# A three-helix minibinder against NosL

The surface this binder covers runs from the target's amino-terminal helix, across a loop and short strands, to a helix near its carboxyl end. The target is the nitrous oxide reductase accessory protein NosL from Acidobacteriota, possibly just one domain of it. All structures and binding effects here are computed, so they are presumably reasonable guesses, but none is measured.

Target sequence: MRRLALVLKRRIALSALAVFFAGACSSVTPLPIHAGDLCFRCRRPIVDTRLAAQTIGGGLASNFRTPGCLAKYLADHPAEVNIVFVTDYASGKMLLAQSAVFVPTLDRDNGERDYIAFRDRAAANTEAMARQTSPVLWIDVLGQAKSDQRGN

Starting binder, 86 residues: NSEEEEEELARLAFMIQFLDFLAFLEFLSPEQREEAIRYLIRDFERAIGYGFSEAEIMQFMYQVMQYLMQKYMEELAEEEEEEEEQ

The predicted pose of the binder on its target:
Amino acid sequence: MRRLALVLKRRIALSALAVFFAGACSSVTPLPIHAGDLCFRCRRPIVDTRLAAQTIGGGLASNFRTPGCLAKYLADHPAEVNIVFVTDYASGKMLLAQSAVFVPTLDRDNGERDYIAFRDRAAANTEAMARQTSPVLWIDVLGQAKSDQRGN
Amino acid sequence: NSEEEEEELARLAFMIQFLDFLAFLEFLSPEQREEAIRYLIRDFERAIGYGFSEAEIMQFMYQVMQYLMQKYMEELAEEEEEEEEQ
């Protein structure tokens, strides 16, 4: 009886949390990004969806070609509060930016600072070693985007 | 005035998110609550270290609170699933 009551209390709590979050004007689920979708910042097509990123805010999703492109957008729009999703390069599945580890790279198109996101720290470490760099966190990506904005 | 309206909407969205986060903490164990608060404080200090403005801090901390809520929602769901399988 106590195990049944505990399970019921937790199910009610999980249901209440789900209703509460739905009423809070936030989304916990990313929307799919398809090849050919336009990057919200640079308007170029998203070719490799394994590099793509997404903001969700104000009931709208905006797709970005890369985590670096999204970070630069946020640096230019500090008054926009958003949920940020990135794509795990290894699996192609989206995750919250805070759950990811980022490997620094250069954008093939424009040579700007960019990043490859990974859910698994071991996969990120392998990629970082191959690129002779070290993994960073989302706050570091944002901090660098802010620093790059100042340098211009 | 459009910039002021955007800033006021951002503050409102952040306050709603913060109130939701405080309410969410009530469903966590004391250990989980302490861990979530430590993470929030650490990330706030990191944002200050990068010299973020108030708006940039609200933008980043909004993301952090969403991450923490999703993280612990997943942990609670996993605990419930394990109990049902036993």
């Amino acid at each position: 009886m106590r195990r049944l009551a505990l399970v019921l209390k937790r199910r009610i709590a999980l249901s209440a949390l789900a209703v509460f979050f739905a009423g809070a004007c936030s989304s916990v689920t990313p929307l799919p990004i398809h090849a050919g979708d336009l990057c919200f910042r640079c308007r170029r097509p998203i070719v490799d969806t394994r590099l793509a990123a997404q903001t969700i805010g104000g009931g709208l999703a905006s797709n970005f070609r890369t985590p670096g492109c999204l970070a630069k957008y946020l640096a230019d729009h500090p008054a926009e509060v958003n949920i940020v999703f990135v794509t795990d390069y290894a699996s192609g599945k989206m995750l919250l930016a805070q759950s990811a580890v980022f490997v620094p790279t250069l954008d093939r198109d424009n040579g700007e600072r960019d990043y490859i996101a990974f859910r698994d720290r071991a996969a990120a470490n392998t990629e970082a070693m191959a690129r002779q760099t070290s993994p960073v966190l989302w706050i570091d990506v944002l901090g660098q985007a802010k620093s790059d904005q100042r340098g211009n | 005035n459009s910039e002021e309206e955007e800033e006021e909407l951002a503050r409102l969205a952040f306050m709603i998110q913060f109130l939701d986060f405080l309410a969410f903490l009530e469903f966590l164990s004391p250990e989980q609550r302490e861990e979530a608060i430590r993470y929030l404080i650490r990330d706030f200090e990191r944002a200050i270290g990068y010299g973020f403005s108030e708006a940039e801090i609200m933008q980043f901390m909004y993301q952090v609170m969403q991450y923490l809520m999703q993280k612990y929602m997943e942990e609670l769901a996993e605990e419930e699933e394990e109990e049902e399988e036993q």

Replaced residues always belong to the binder, and the residues they touch belong to the target. Each step is made on the best design so far and compared with it. Replacements come in groups, so explanations are inferences.

## The target's first helix and central strands

The first step puts arginine in place of both Ala10, which touches target Ala79, and Met73, which lies on Leu14 and Leu17. The predicted verdict is strongly unfavorable. Arg10 only grazes Ala79, and Arg73 moves to Cys25. A charged side chain probably suits the leucine patch poorly.

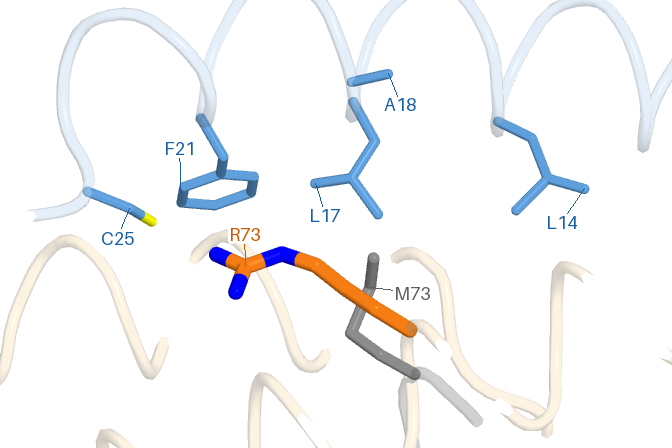
Arginine in place of Met73 near target Leu14, Leu17 and Cys25, with the old side chain gray, the new one orange and target residues blue. In every panel, a dashed line is a polar contact in that particular model; the text follows the consensus of the predictions, so the two can differ.

Next come glutamate in place of Ile16, tyrosine in place of Asp20 and Gln59, and valine in place of Phe27. Ile16 has no steady partner, Asp20 and Phe27 meet the target's first helix, and Gln59 hydrogen-bonds to the His77 and Glu80 backbone. Per the model, affinity probably falls sharply. No reliable complex emerges, leaving the cause open.

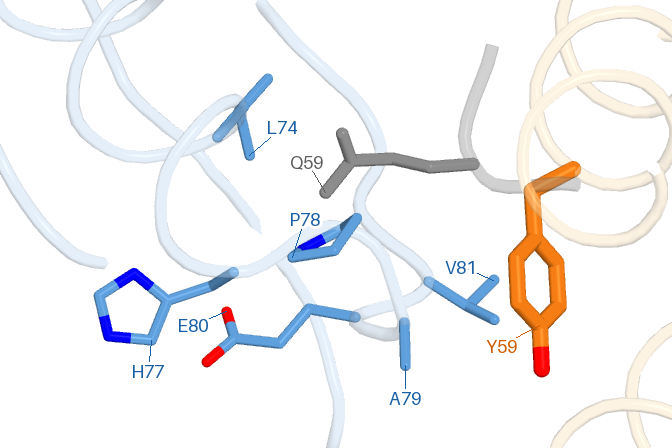
Tyrosine in place of Gln59, near target His77, Pro78 and Glu80.

Serine goes in place of Phe24, which rests on target Leu17 and Phe21, and threonine in place of Gln63, which touches Val84 and hydrogen-bonds to Trp138. This binder is predicted to engage far less tightly, and its placement is uncertain. Both shorter side chains may fall short of their partners.

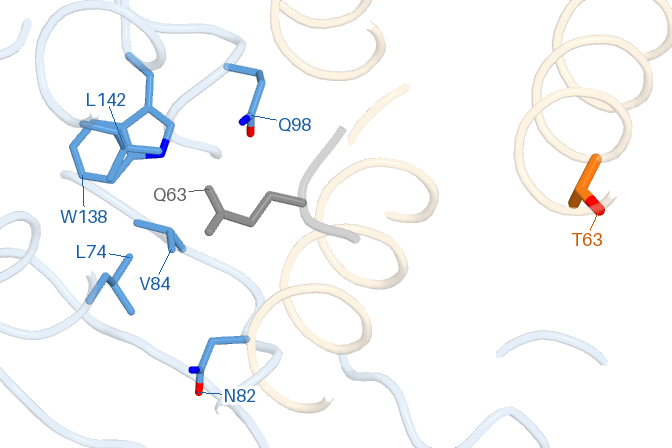
Threonine in place of Gln63, overlaid on the earlier pose near target Val84 and Trp138.

The next step puts valine in place of Gln63, phenylalanine in place of Tyr67 and Met73, and asparagine in place of Leu76. Tyr67 covers target Leu96, Gln98 and Ser99, while Leu76 brushes the leucines under Met73. The predicted call is much reduced binding, with no dependable pose. Losing polar groups at 63 and 67 may contribute.

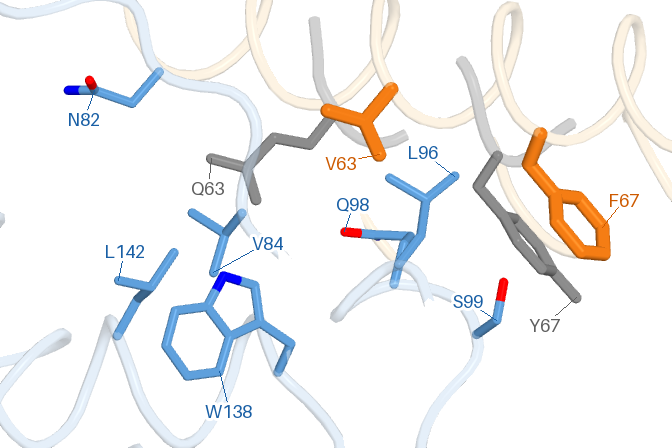
Valine in place of Gln63 and phenylalanine in place of Tyr67, near target Val84, Leu96 and Trp138.

Methionine goes in place of Phe24, lysine in place of Gln63, glutamate in place of Tyr67, and aspartate in place of Glu80, which pairs with target Arg11. Modelled binding worsens greatly, and no position on the target is convincing. Trading two interface rings for flexible chains could be costly.

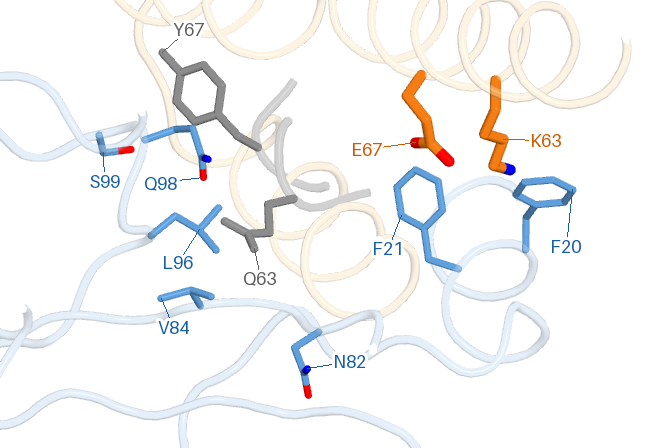
Lysine in place of Gln63 and glutamate in place of Tyr67, overlaid on the earlier pose near target Val84, Leu96 and Gln98.

## The helices on either flank

Asparagine goes in place of Phe60, which lies against target Ile139 and Leu142, and lysine in place of Glu84, a salt-bridge partner of Arg11. Incorporating these is expected to leave affinity about the same, and they are not kept. Asn60 makes only faint contact and the bridge disappears, suggesting that neither the ring nor the bridge is essential.

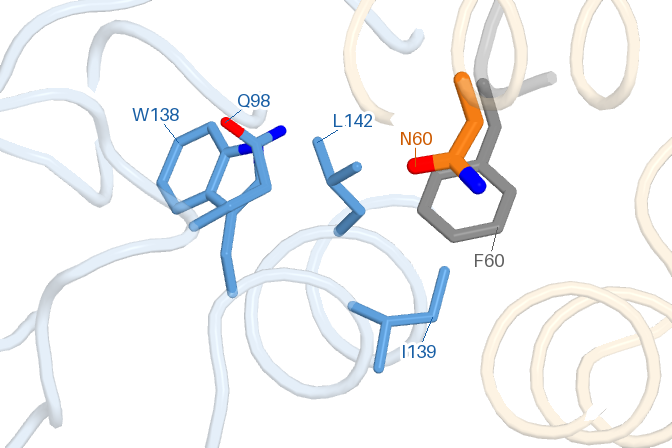
Asparagine in place of Phe60, near target Ile139 and Leu142.

The following step puts valine in place of Ala10 and the noncontacting Leu19, tyrosine in place of Phe24, and aspartate in place of Glu83, which pairs with target Arg10. The computed verdict is very unfavorable. Val10 and Asp83 lose their partners, and Tyr24 moves from Leu17 and Phe21 to Phe20. Aspartate may be too short for the bridge.

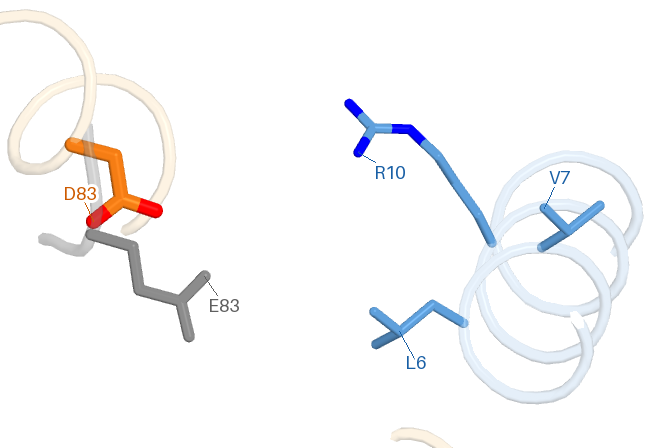
Aspartate in place of Glu83, near target Val7 and Arg10.

Histidine goes in place of Phe27, arginine in place of the noncontacting Glu45, leucine in place of Phe52, and asparagine in place of Phe60. Phe27 covers target Ala13 and Leu17, while Phe52 spans Ile139, Leu142, Gly143 and Lys146. The model suggests lower affinity. The binder shifts, His27 reaches Arg3 and Arg10, and Leu52 and Asn60 only skim the target. Removing three phenylalanines together plausibly loosens both flanks.

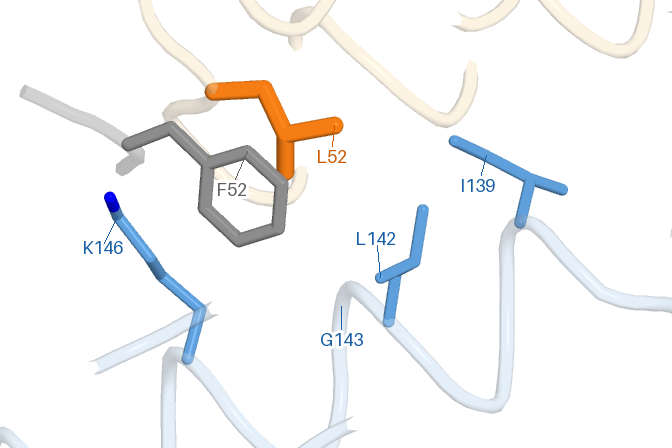
Leucine in place of Phe52, near target Ile139, Leu142 and Lys146.

Next are lysine in place of Ala13, asparagine in place of Asp20, phenylalanine in place of Tyr67, and leucine in place of Met73. Binder Ala13 grazes target Val81, and Asp20 touches Phe20. This variant is predicted to hold far less tightly and has no trustworthy pose. Lysine might crowd the space beside Val81.

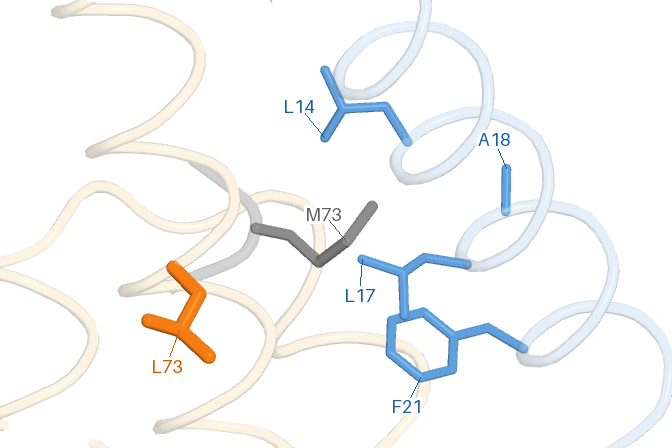
Leucine in place of Met73, overlaid on the earlier pose near target Leu14 and Leu17.

Lysine goes in place of Glu7, tryptophan in place of Phe24, aspartate in place of Glu56, and alanine in place of Glu84. Glu7 brushes target Ala79, while Glu56 and Glu84 pair with Lys146 and Arg11. The prediction is a large loss of binding, with the arrangement unresolved. The larger ring may fit poorly, and both bridges are put at risk.

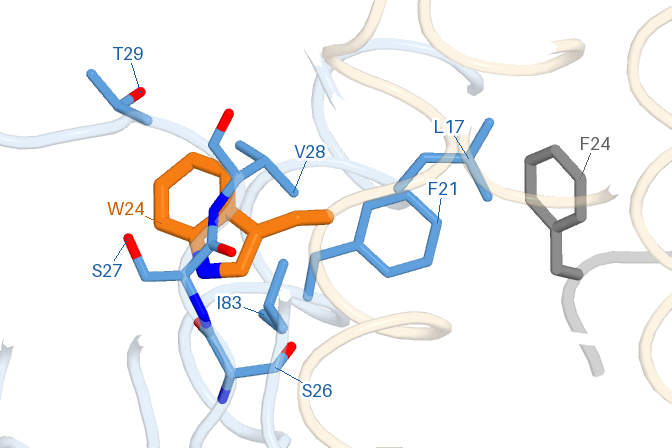
Tryptophan in place of Phe24, overlaid on the earlier pose near target Leu17 and Phe21.

## The target's Pro78 loop and neighboring strands

This step puts glutamate in place of Ile16, methionine in place of Gln17, asparagine in place of Gln59, and tyrosine in place of Gln66. The first two lack steady partners, Gln59 holds the loop backbone, and Gln66 touches target Ile83. Computed binding worsens sharply. Without a credible complex, no single replacement can be blamed.

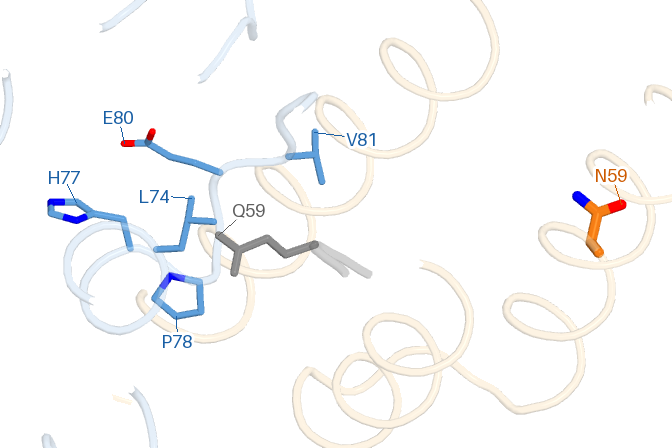
Asparagine in place of Gln59, overlaid on the earlier pose near target His77, Pro78 and Glu80.

Tyrosine goes in place of Gln17, tryptophan in place of Phe27, valine in place of Glu56, and arginine in place of Gln66. Of the old residues, Phe27 touches target Ala13 and Leu17, Glu56 touches Pro78 and Lys146, and Gln66 touches Ile83. These replacements are expected to reduce affinity greatly. The binder moves, Trp27 keeps the old partners, and Arg66 trades Ile83 for the Ser26 backbone. Losing the Lys146 bridge may contribute.

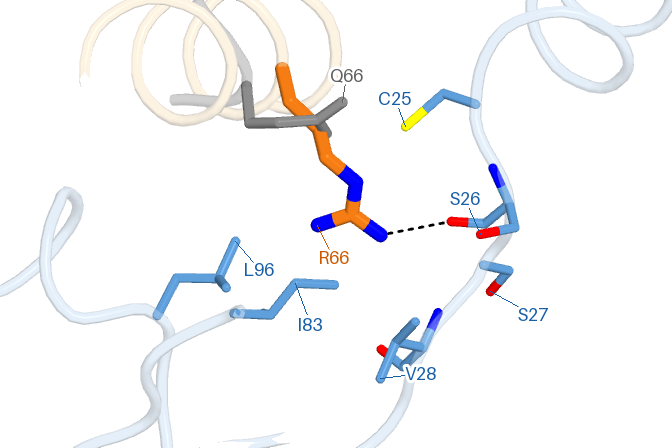
Arginine in place of Gln66, near target Ser26 and Ile83.

Next come lysine in place of Glu6 and valine in place of Ala55, Gln59 and Glu80. Glu6 grazes target Ala79, Ala55 and Gln59 touch Pro78, and binder Glu80 pairs with Arg11. The predicted verdict is favorable, and all four carry forward. Val55 covers Pro78 and Ala79, Val59 lies along target Ala79, Glu80 and Val81, and Val80 meets Arg10. Compact nonpolar contact with the loop apparently outweighs the lost hydrogen bonds and salt bridge.

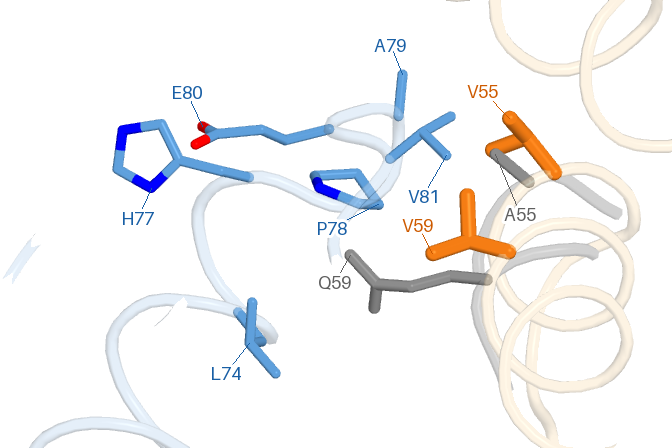
Valine in place of Gln59 and Ala55, near target Pro78, Ala79 and Val81.

Isoleucine goes in place of Phe60, on target Ile139 and Leu142, and tyrosine in place of Gln66, on Ile83. Per the model, this probably boosts affinity, and both are kept. Ile60 retains the same partners. Tyr66 touches Val28, Ile83 and Leu96 and hydrogen-bonds to the Val28 backbone. That broader contact is the likelier cause, although the same tyrosine featured in an earlier group predicted to bind far worse.

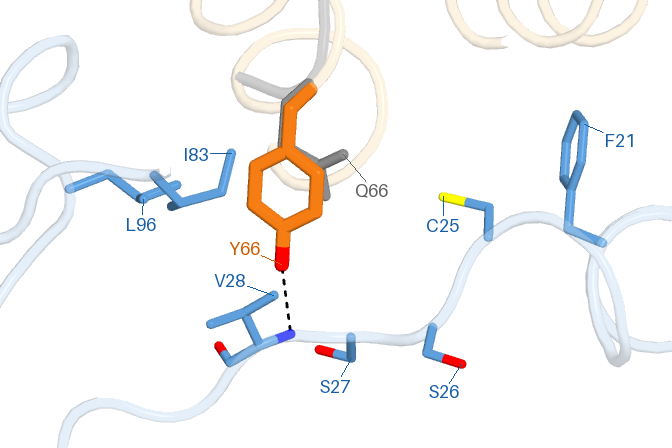
Tyrosine in place of Gln66, near target Val28, Ile83 and Leu96.

## The target's Ile139 helix and the rest of the rim

This step puts leucine in place of Phe24, tyrosine in place of Phe27, phenylalanine in place of Asp43, and glutamate in place of Phe52. Phe24 and Phe27 share target Leu17, Asp43 touches Ile139, and Phe52 covers Leu142, Gly143 and Lys146. The variant is predicted to engage far less tightly than the best design so far. Leu24 hardly reaches Leu17, Tyr27 slides toward Lys9, and Phe43 stays on Ile139. Glu52 pairs with Lys146, which seemingly cannot offset the lost nonpolar contact.

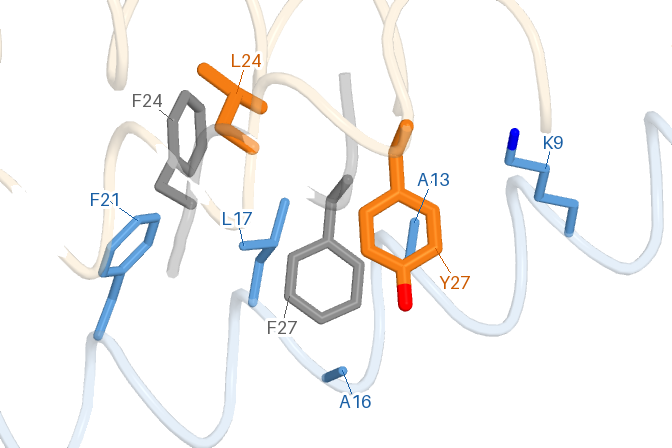
Tyrosine in place of Phe27 and leucine in place of Phe24, near target Lys9, Leu17 and Phe21.

Tyrosine goes in place of Asp43, histidine in place of Val59, threonine in place of Gln63, and serine in place of Leu76. Val59 lies on the loop, Gln63 now bonds to the target's Asn82 backbone, and Leu76 touches Arg10 and Leu14. The predicted call is much weaker binding. His59 adds backbone hydrogen bonds, Thr63 switches to Gln98, and Ser76 largely loses contact. The new bonds evidently do not compensate.

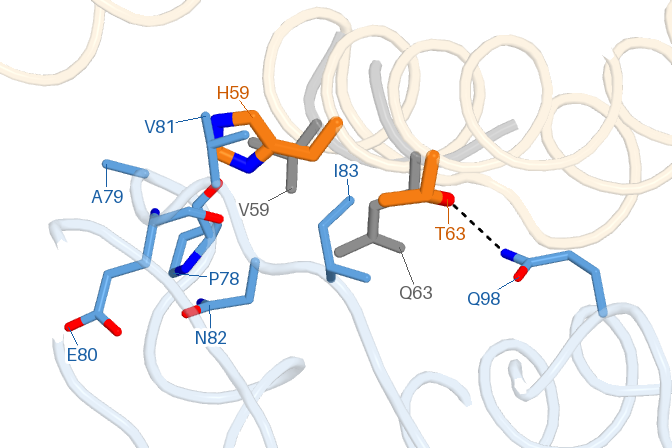
Histidine in place of Val59 and threonine in place of Gln63, near target Pro78, Asn82 and Gln98.

Next are phenylalanine in place of Asp43 and Arg46, valine in place of Tyr62, and isoleucine in place of the noncontacting Met69. Asp43 and Arg46 touch target Ile139, Arg46 pairs with Asp140, and Tyr62 covers Val81 and Ile83. Modelled binding deteriorates greatly, with no settled pose. Removing both the bridge and the tyrosine ring may explain it.

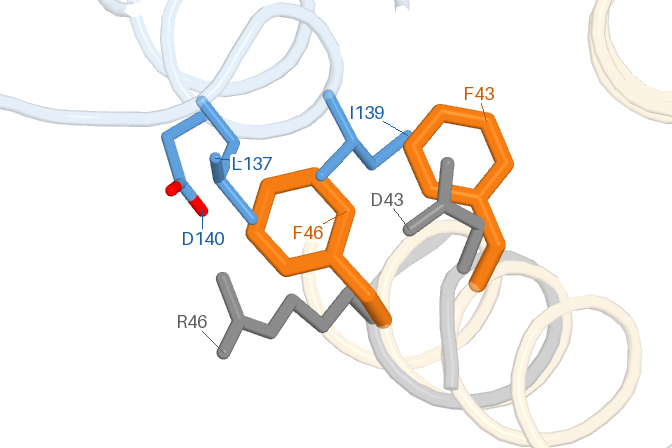
Phenylalanine in place of Arg46 and Asp43, overlaid on the earlier pose near target Ile139 and Asp140.

Histidine goes in place of Phe27, on target Ala13, Ala16 and Leu17, and methionine in place of Phe52, on Leu142, Gly143 and Lys146. Incorporating them is expected to change affinity little, and they are not kept. His27 retains Leu17 and Met52 retains Leu142, which may be the contacts that matter most.

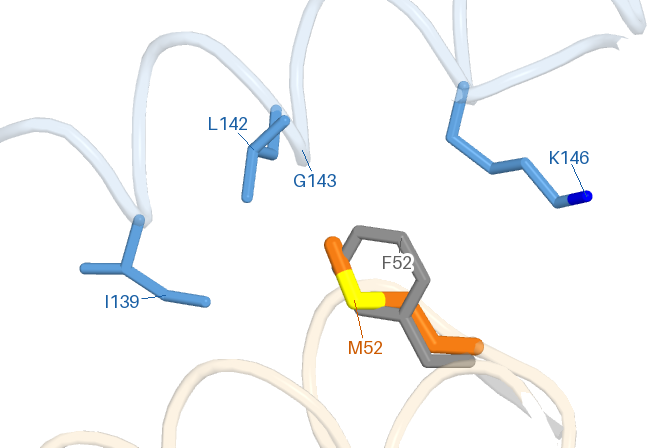
Methionine in place of Phe52, near target Leu142, Gly143 and Lys146.

## The whole interface

The best design carries Lys6, Val55, Val59, Ile60, Tyr66 and Val80. It is predicted to bind far better than the start, with a confidently modelled interface.

Final binder: NSEEEKEELARLAFMIQFLDFLAFLEFLSPEQREEAIRYLIRDFERAIGYGFSEVEIMVIMYQVMYYLMQKYMEELAEEVEEEEEQ

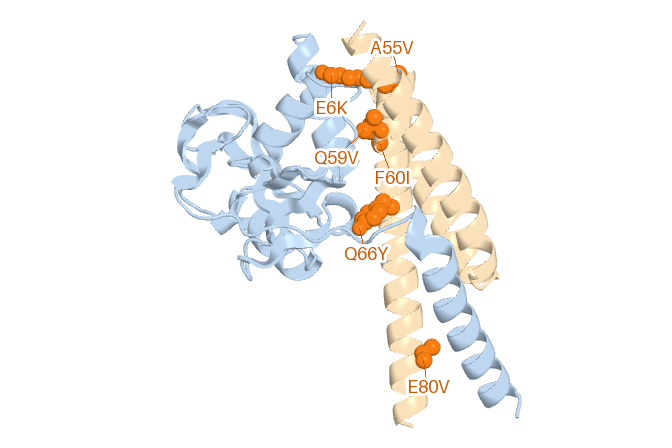
The final complex, with the target pale blue, the binder pale orange and side chains that differ from the start as orange spheres.

The predictions favor compact nonpolar side chains at binder positions 55 and 59 against the target's Pro78 loop. They also favor tyrosine at 66, bridging target Val28, Ile83 and Leu96, flanked by binder Tyr62 and Tyr67. At the edges, binder Arg46 and Glu56 complement target Asp140 and Lys146, and the binder's terminal glutamates face Arg10 and Arg11, though some bridges there appear dispensable. Positions 27, 52 and 60 accept certain smaller side chains.

Binder Phe24 and Gln63 look best left alone, since every group replacing either is predicted to bind far worse, although neither is tested singly. The predictions also argue against charged residues on the target's leucine patch and against giving up nonpolar contact merely to add a hydrogen bond or salt bridge.